# Side chains at the interface of a minibinder and ribosomal protein uS8c

The starting design was a 90-residue minibinder set against a helix of its target, the eukaryotic small ribosomal subunit protein uS8c. All structures and binding outcomes described here were computed, not measured.

Target sequence: MTNIDVISDMLTRIRNSLLIKARKVNVINTKLTVNIAEILKKEGFIDSFELADATCLTENGVIKKYITIFLKYKGPKQVSYITKIKRVSKPGLRTYSSYKRLQSVAGGVGLTVLSTSKGLMTDRLARSNKIGGEILFYIW

Starting binder sequence: GPPRLRRLNDDVRWFADYAERKYGVRLPRRFDDFADFVNFLYSYVKRRAPDFDFELEVDDDIDDDEDRLNRVFRQAFRKMEEFLRRLAAQ

The predicted pose of the binder on its target:
């Protein structure tokens, strides 16, 4: 079975849903996607999420559990709170950085999500803990 | 559903008919949620060709919601056909 980049899949589904101003998006439920969703909610990029009790049948007939992410928008033009998501580290091309070399994202309005030996965290928390890691994605 | 949903579902049905006729691939002929349709196409392509570029973009300055949806769906159809053509040429 070909491995799926769960992070890229989650981010792409969110991006596609934002393009059409959808109210929610379902993504595969893993510890990793839940942790990412928690960061996104805490940082104000999404409204909320819930662990769905139901499973869904994919186009391949596989039953998968999902989480539902509730997207948020502002103003009469319904502008997303997410401007851009850029996947950085990929299974075939991993990218690491020390906490000292972390750069600001979009002039300081965005953040970097890292995978560290202490778990997933933002660039702000990584600097505070003086720990580096794999740069998963930028978001602003 | 709303008029925009009906019009785009006509386009989805046309594309599904076209894909079955030309490539022998059976696709859903309607969706109730446009995000579900776009993510279905993405998943379909990604599971079969993980390295295929199925990235969709639209400028943030598009004010008209209908124009935005049409641009997203045209891109999705173009990328889906590019994938199907590539698959058929194997």

The binder's second helix ran along the target helix. Binder Ala35 rested against target Ser17 and Ile20, and binder Val38 against target Asn16. Binder Asn39 hydrogen-bonded to target Asn16 and Ser17, while binder Tyr42 and Ser43 bonded to target Asp9 and Arg13, respectively. Farther along, binder Arg47 formed a salt bridge with target Glu59.

The binder's following loop added salt bridges from Glu55 to target Arg15 and from Asp63 to target Lys77. Its third helix covered the end of the target helix, with Leu69 and Val72 against target Ile20, and Asp65 and Arg68 beside target Lys21.

## Around target Ile20 and Lys21

In trial 1, when binder Phe34 to Ala was introduced into the starting design, predicted binding improved. Both the ring and the methyl group that replaced it only grazed target Ile20, so the contacts did not explain the gain. Ala34 was carried forward in the running best.

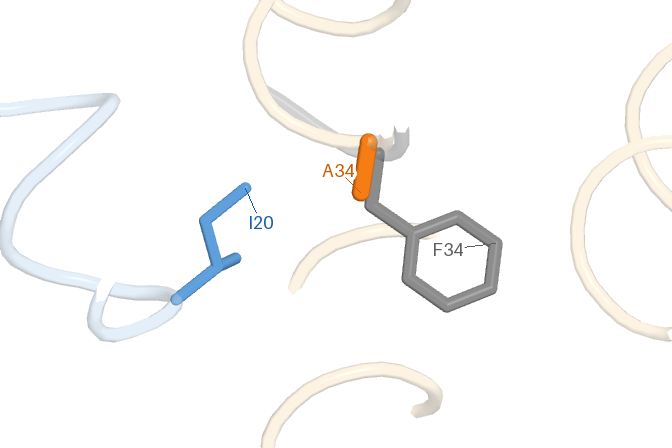
Binder Phe34 to Ala near target Ile20, with the old side chain in gray, the new one in orange and the target in blue. Dashes in these pictures mark polar contacts in a single prediction; the description keeps to bonds found in a majority of the models.

Engineered into the running best in trial 2, binder Asp65 to Leu tightened modelled binding. The aspartate, salt-bridged to target Lys21 in the starting design, had only a marginal contact with it once Ala34 was in place. Leucine settled against that lysine. A lysine carries its charge at the end of a hydrocarbon chain, and covering that chain may have been worth more than an unsteady charge pair. Leu65 was kept.

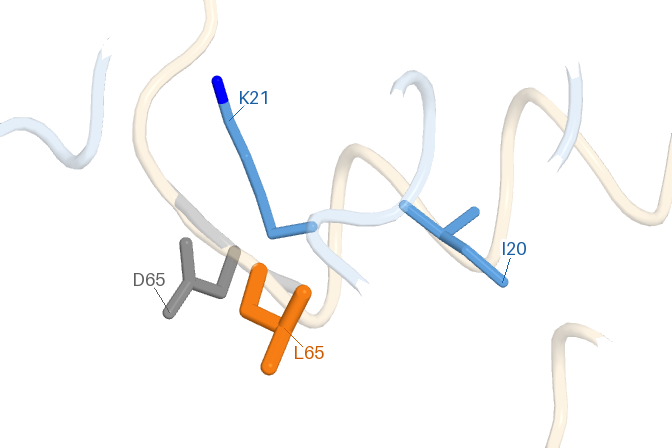
Binder Asp65 to Leu beside target Ile20 and Lys21.

## Along the target helix and its flanks

Trial 3 gave reason to expect that Phe54 to Trp, in the binder's loop, made binding neither stronger nor weaker. Phenylalanine had no lasting target contact, and the larger indole just reached target Thr12 and Asn16. Meanwhile, binder Asn39 lost a hydrogen bond to the backbone of target Arg13, perhaps offsetting any benefit. The running best stayed as it was.

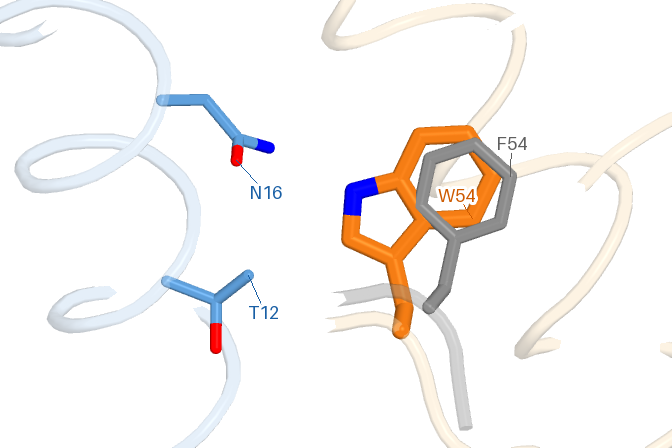
Binder Phe54 to Trp near target Thr12 and Asn16.

In trial 4, the binder's third helix was modified through Arg68 to His and Leu69 to Lys, and predicted affinity fell sharply. Histidine retained the arginine's hydrogen bond to the backbone of target Leu19 and its contact with target Lys21, while removing a close approach of positive charges. Binder Lys69 still lay against target Ile20 and now met target Lys21 too. These contacts offered no clear cause for so large a loss, and neither substitution could be blamed alone. Both were dropped.

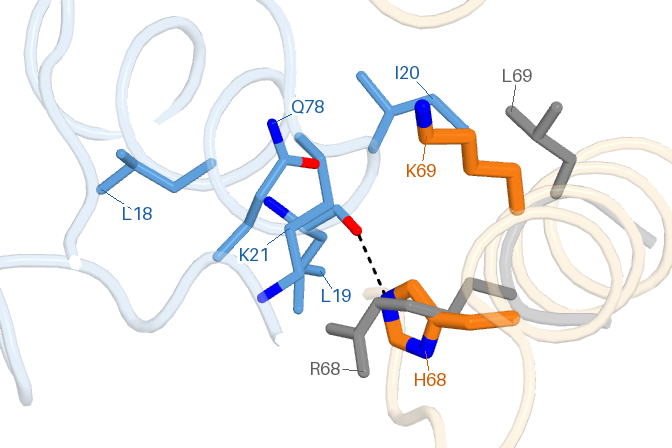
Binder Arg68 to His and Leu69 to Lys, with target Leu19, Ile20 and Lys21 among the residues shown.

When binder Ala35 to His and Arg47 to Gln were introduced in trial 5, computed binding was greatly weakened. Alanine had sat against target Ser17, whereas histidine also reached target Ile20 and Ala22 and bonded to the backbone of target Lys24. Glutamine gave up the salt bridge to target Glu59 and merely brushed target Ile4. The binder shifted on the target, and its Phe40 also left target Glu59. Crowding at one end of the helix, a lost charge pair at the other, or both could have been responsible. Neither substitution was kept.

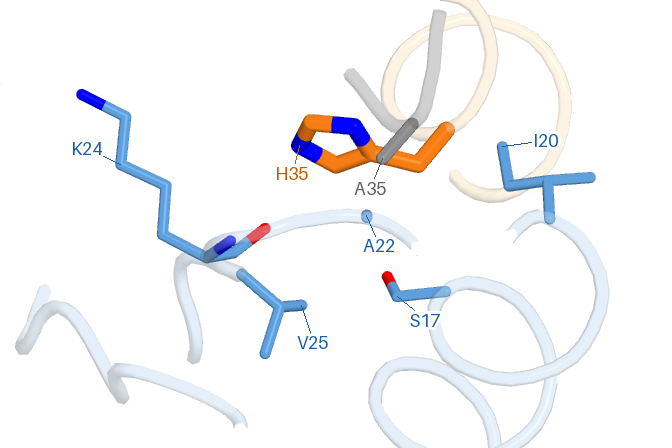
Binder Ala35 to His among target Ser17, Ile20, Ala22, Lys24 and Val25.

Built into the running best in trial 6, binder Arg68 to Val loosened predicted binding severely. The short, branched side chain lost both the hydrogen bond to the backbone of target Leu19 and the contact with target Lys21, leaving only a faint touch on target Leu19. Binder Ala34 and Val38 gained contact with target Ile20, but this did not compensate. The arginine's reach and hydrogen bonding apparently outweighed the cost of lying near another positive charge, and it stayed.

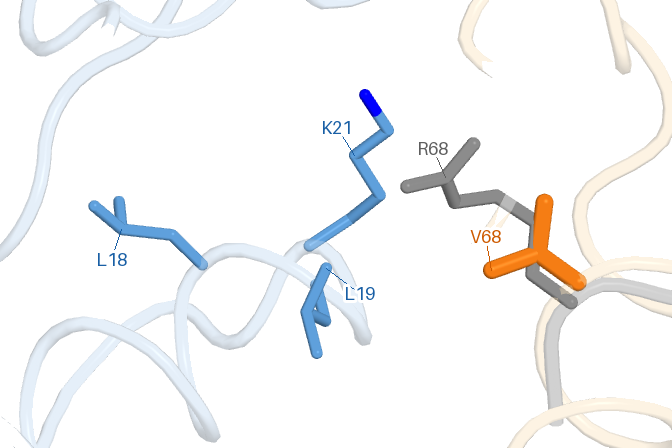
Binder Arg68 to Val beside target Leu18, Leu19 and Lys21.

From trial 7, binder Tyr42 to Trp was expected to leave binding about as strong as before. Tyrosine lay against target Thr12, and tryptophan extended that contact to target Asp9. More aromatic surface seemed to offer little on this polar stretch of helix, and the substitution was not adopted.

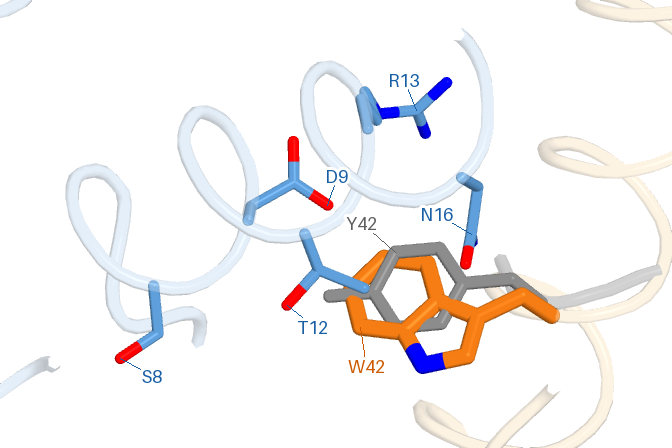
Binder Tyr42 to Trp facing target Ser8, Asp9, Thr12, Arg13 and Asn16.

Trial 8 modified the binder through Asp33 to Met, and its modelled affinity held steady. From the loop before the second helix, aspartate had scarcely reached target Lys24, while methionine lay against it. Trading an acid for a hydrophobic residue beside a lysine was thus no general recipe, possibly because this contact lay at the edge of the interface. Asp33 remained.

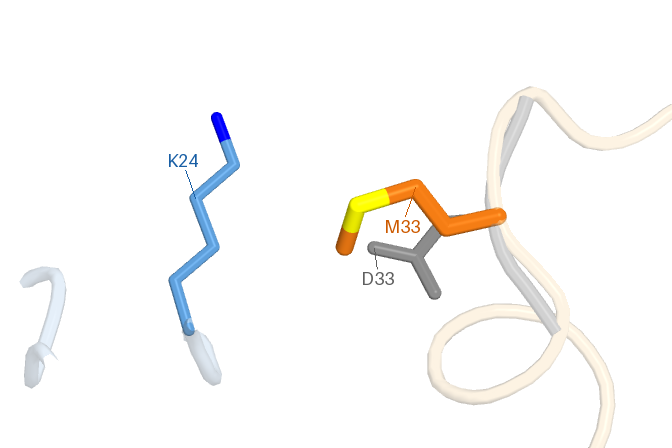
Binder Asp33 to Met next to target Lys24.

When binder Ala34 to Tyr and Ala35 to Val entered the running best in trial 9, predicted binding became much weaker. Tyrosine, like alanine, only skimmed target Ile20. Valine kept the contact with target Ser17 and added target Ile20, but binder Asn39 lost its hydrogen bond to target Ser17. Extra bulk may have disturbed that polar pairing. Both enlargements of binder Ala35 had fared badly, although each came with another substitution. The pair was discarded.

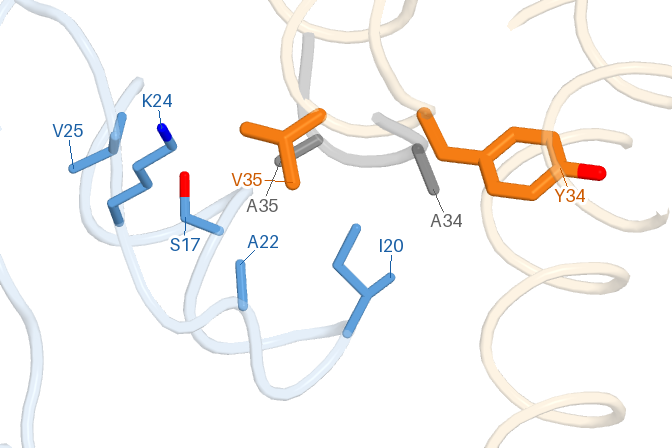
Binder Ala34 to Tyr and Ala35 to Val near target Ser17, Ile20, Ala22, Lys24 and Val25.

Placed in the running best in trial 10, binder Leu69 to Ala preserved computed binding. Shortening the side chain removed most of its contact with target Ile20, while binder Val58 came to rest against target Leu19. Either the leucine contributed little or the new contact made up for it. The alanine was not carried forward.

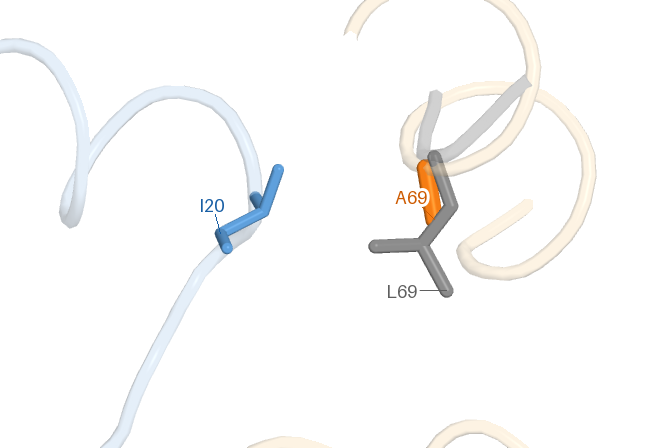
Binder Leu69 to Ala beside target Ile20.

## The binder's loop and the helices on either side

Trial 11 gave reason to expect much the same binding after binder Leu56 to Met. Leucine had lightly touched target Asn16 and Leu19. Methionine made fuller contact with target Asn16, and a backbone hydrogen bond linked it to target Arg15. Ordering a flexible side chain and loop has a cost, which may have cancelled these gains. The running best kept Leu56.

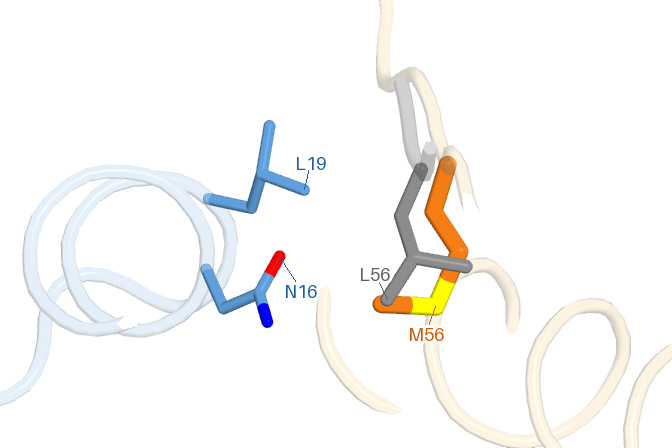
Binder Leu56 to Met near target Asn16 and Leu19.

It was through Phe40 to Tyr that the binder was modified in trial 12, and its predicted affinity hardly moved. Phenylalanine had leaned on target Glu59, whereas tyrosine made no persistent target contact. That ring contact therefore appeared dispensable, but with nothing gained, Phe40 stayed.

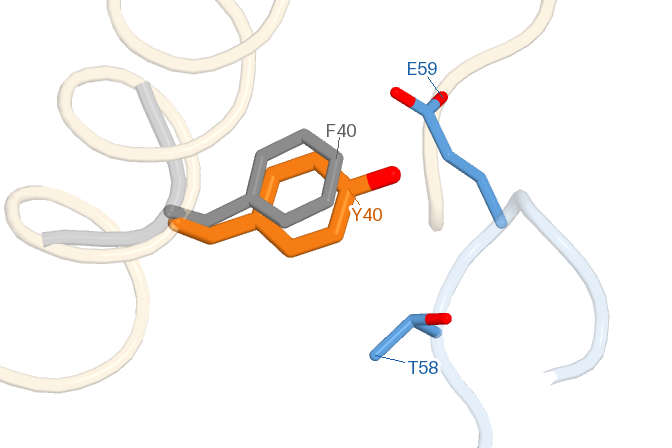
Binder Phe40 to Tyr near target Thr58 and Glu59.

When binder Phe54 to Trp and Leu69 to Arg were introduced together in trial 13, modelled binding improved. This time the indole, which has an NH donor that phenylalanine lacks, hydrogen-bonded to target Asn16. Arginine maintained the leucine's contact with target Ile20, presumably through its hydrocarbon stem, and binder Phe73 joined it there. Binder Asn39 lost its bond to the backbone of target Arg13, and binder Phe40 left target Glu59.

Since the tryptophan alone had been neutral in trial 3, the arginine either helped independently or helped the loop present the indole. Both substitutions entered the running best.

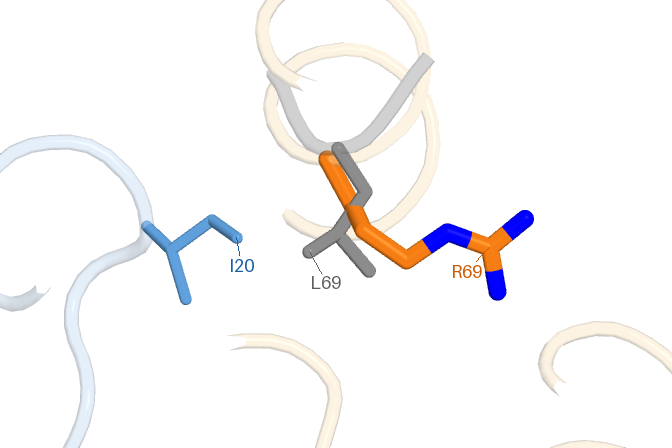
Binder Leu69 to Arg beside target Ile20.

Engineered into that design in trial 14, binder Asn39 to Gln and Trp54 to Thr greatly loosened predicted binding. Glutamine, longer by a methylene, still bonded to target Ser17 and gained the backbone of target Arg13, but lost the bond to target Asn16. Threonine made no stable target contact, so the indole's bond to that same asparagine vanished too. New links from binder Glu55 and Leu56 to target Arg15 did not rescue the design. This suggested that target Asn16 needed hydrogen-bond partners, though the two substitutions were not separated. Neither was retained.

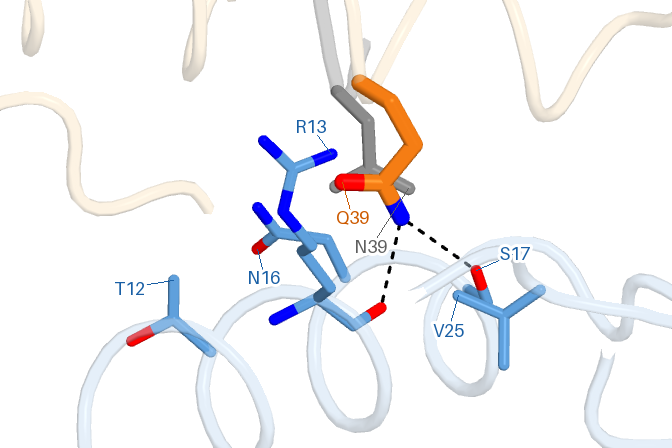
Binder Asn39 to Gln among target Thr12, Arg13, Asn16, Ser17 and Val25.

Trial 15 gave reason to expect that binder Val38 to Ala with Leu65 to Met made binding far weaker. Alanine surrendered most of the valine's contact with target Asn16, while methionine kept target Lys21 and added target Ile20. Hydrogen bonds from binder Asn39 to target Ser17 and from binder Tyr42 to target Asp9 disappeared, the tyrosine bonding to target Thr12 instead. The valine may have helped seat the second helix, but a cost from methionine could not be excluded. Both substitutions were set aside.

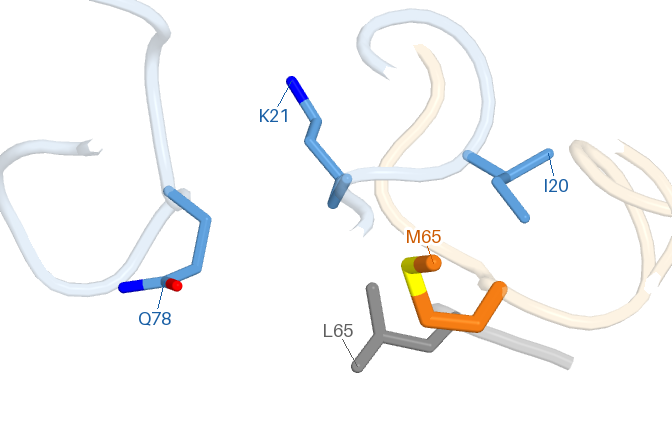
Binder Leu65 to Met beside target Ile20, Lys21 and Gln78.

In trial 16, the binder was modified through Glu81 to Asp, and its computed affinity held steady. Neither acid made lasting contact with the target from this part of the third helix, consistent with the lack of effect. Glu81 was left in place.

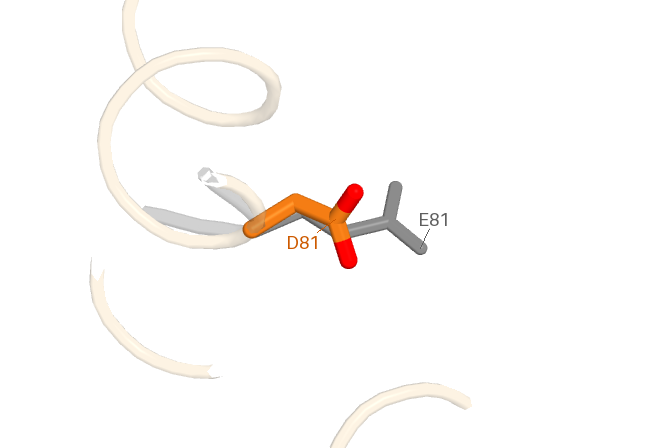
Binder Glu81 to Asp, with no target residue close enough to be drawn.

## The polar face of the target helix and its margins

When binder Tyr42 to Ser and Lys46 to Gln were introduced in trial 17, predicted binding improved. Tyrosine had covered target Asp9, Thr12 and Arg13 and bonded to the aspartate, whereas serine bonded to target Asn16. Glutamine, replacing a lysine with no settled contact, lay against target Thr12 and hydrogen-bonded to it.

Further hydrogen bonds joined binder Ser43 to target Asp9 and binder Asp36 to target Asn26. Binder Phe40 returned to target Glu59, although binder Phe73 left target Ile20. Removing the ring may have let compact polar groups meet this face more closely, but the credit belonged to the pair. Both were carried forward.

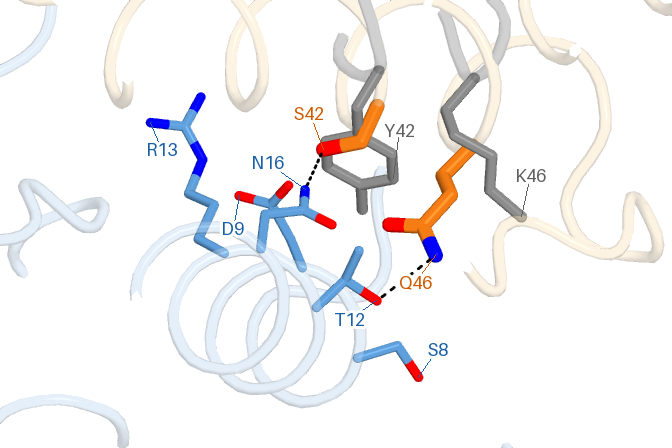
Binder Tyr42 to Ser and Lys46 to Gln facing target Ser8, Asp9, Thr12, Arg13 and Asn16.

Added to the running best in trial 18, binder Ala34 to Leu preserved modelled binding. Leucine made fuller contact with target Ile20 than alanine had, and binder Arg69 also settled against that residue. However, binder Asp36 lost its bond to target Asn26, and binder Asp63 its salt bridge to target Lys77. The nonpolar gains and polar losses may have balanced, and Ala34 stayed.

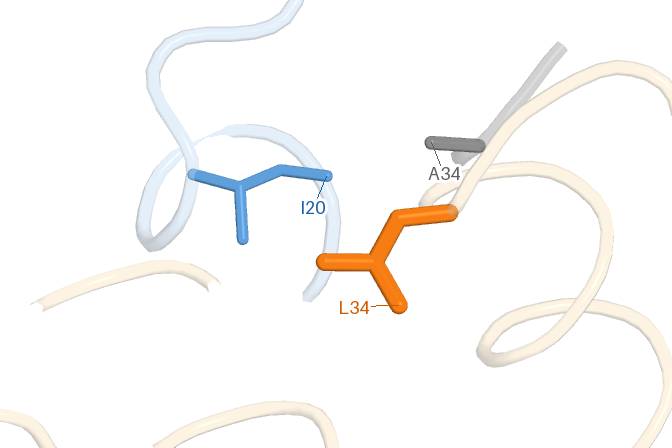
Binder Ala34 to Leu next to target Ile20.

Trial 19 gave reason to expect that binder Glu55 to Met made binding neither stronger nor weaker. Glutamate was only in glancing contact with target Arg15 in this design, while methionine lay along it. Closer packing perhaps just repaid the loss of an attractive charge. The substitution was not kept.

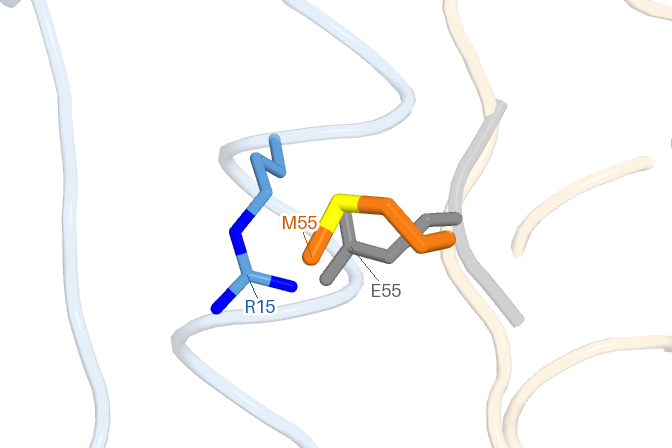
Binder Glu55 to Met beside target Arg15.

## The interface as a whole

The best design overall came from trial 17 and was predicted to bind far better than the start. It carried the binder substitutions Phe34 to Ala, Tyr42 to Ser, Lys46 to Gln, Phe54 to Trp, Asp65 to Leu and Leu69 to Arg.

Final binder sequence: GPPRLRRLNDDVRWFADYAERKYGVRLPRRFDDAADFVNFLSSYVQRRAPDFDWELEVDDDIDDLEDRRNRVFRQAFRKMEEFLRRLAAQ

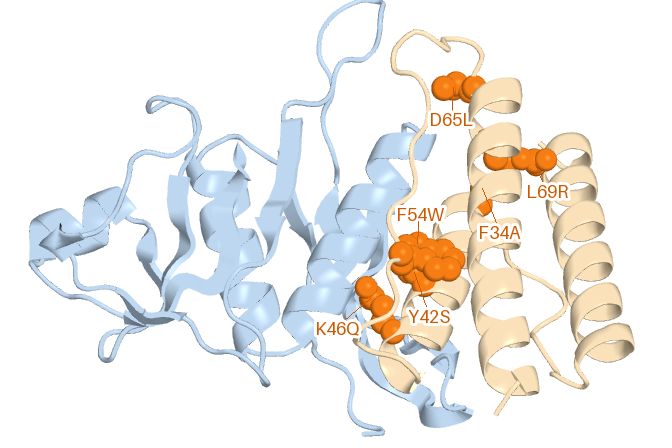
The final complex, with the target in pale blue, the binder in pale orange and side chains that differ from the start as orange spheres.

On the polar face of the target helix, the predictions favored well-placed hydrogen-bond partners. Target Asn16 was central, bonded by binder Asn39, Ser42 and Trp54 and flanked by the binder's nonpolar Val38. Binder Gln46 and Ser43 extended the network to target Thr12, Asp9 and Arg13, while binder Arg47 supplied a positive charge for target Glu59. Around target Leu19, Ile20 and Lys21, the favored binder offered hydrophobic Leu65 and Val72, with the long Arg68 reaching the target backbone.

The clearest thing to avoid was shortening binder Arg68 to valine. Paired substitutions also argued, less directly, against enlarging binder Ala35, shrinking Val38, lengthening Asn39 or neutralizing Arg47. At binder position 34, the predictions favored alanine or leucine over an aromatic ring. Extra contact alone was seldom rewarded, and the favored designs kept target Asn16 and Ser17 hydrogen-bonded while covering the nonpolar end of the helix.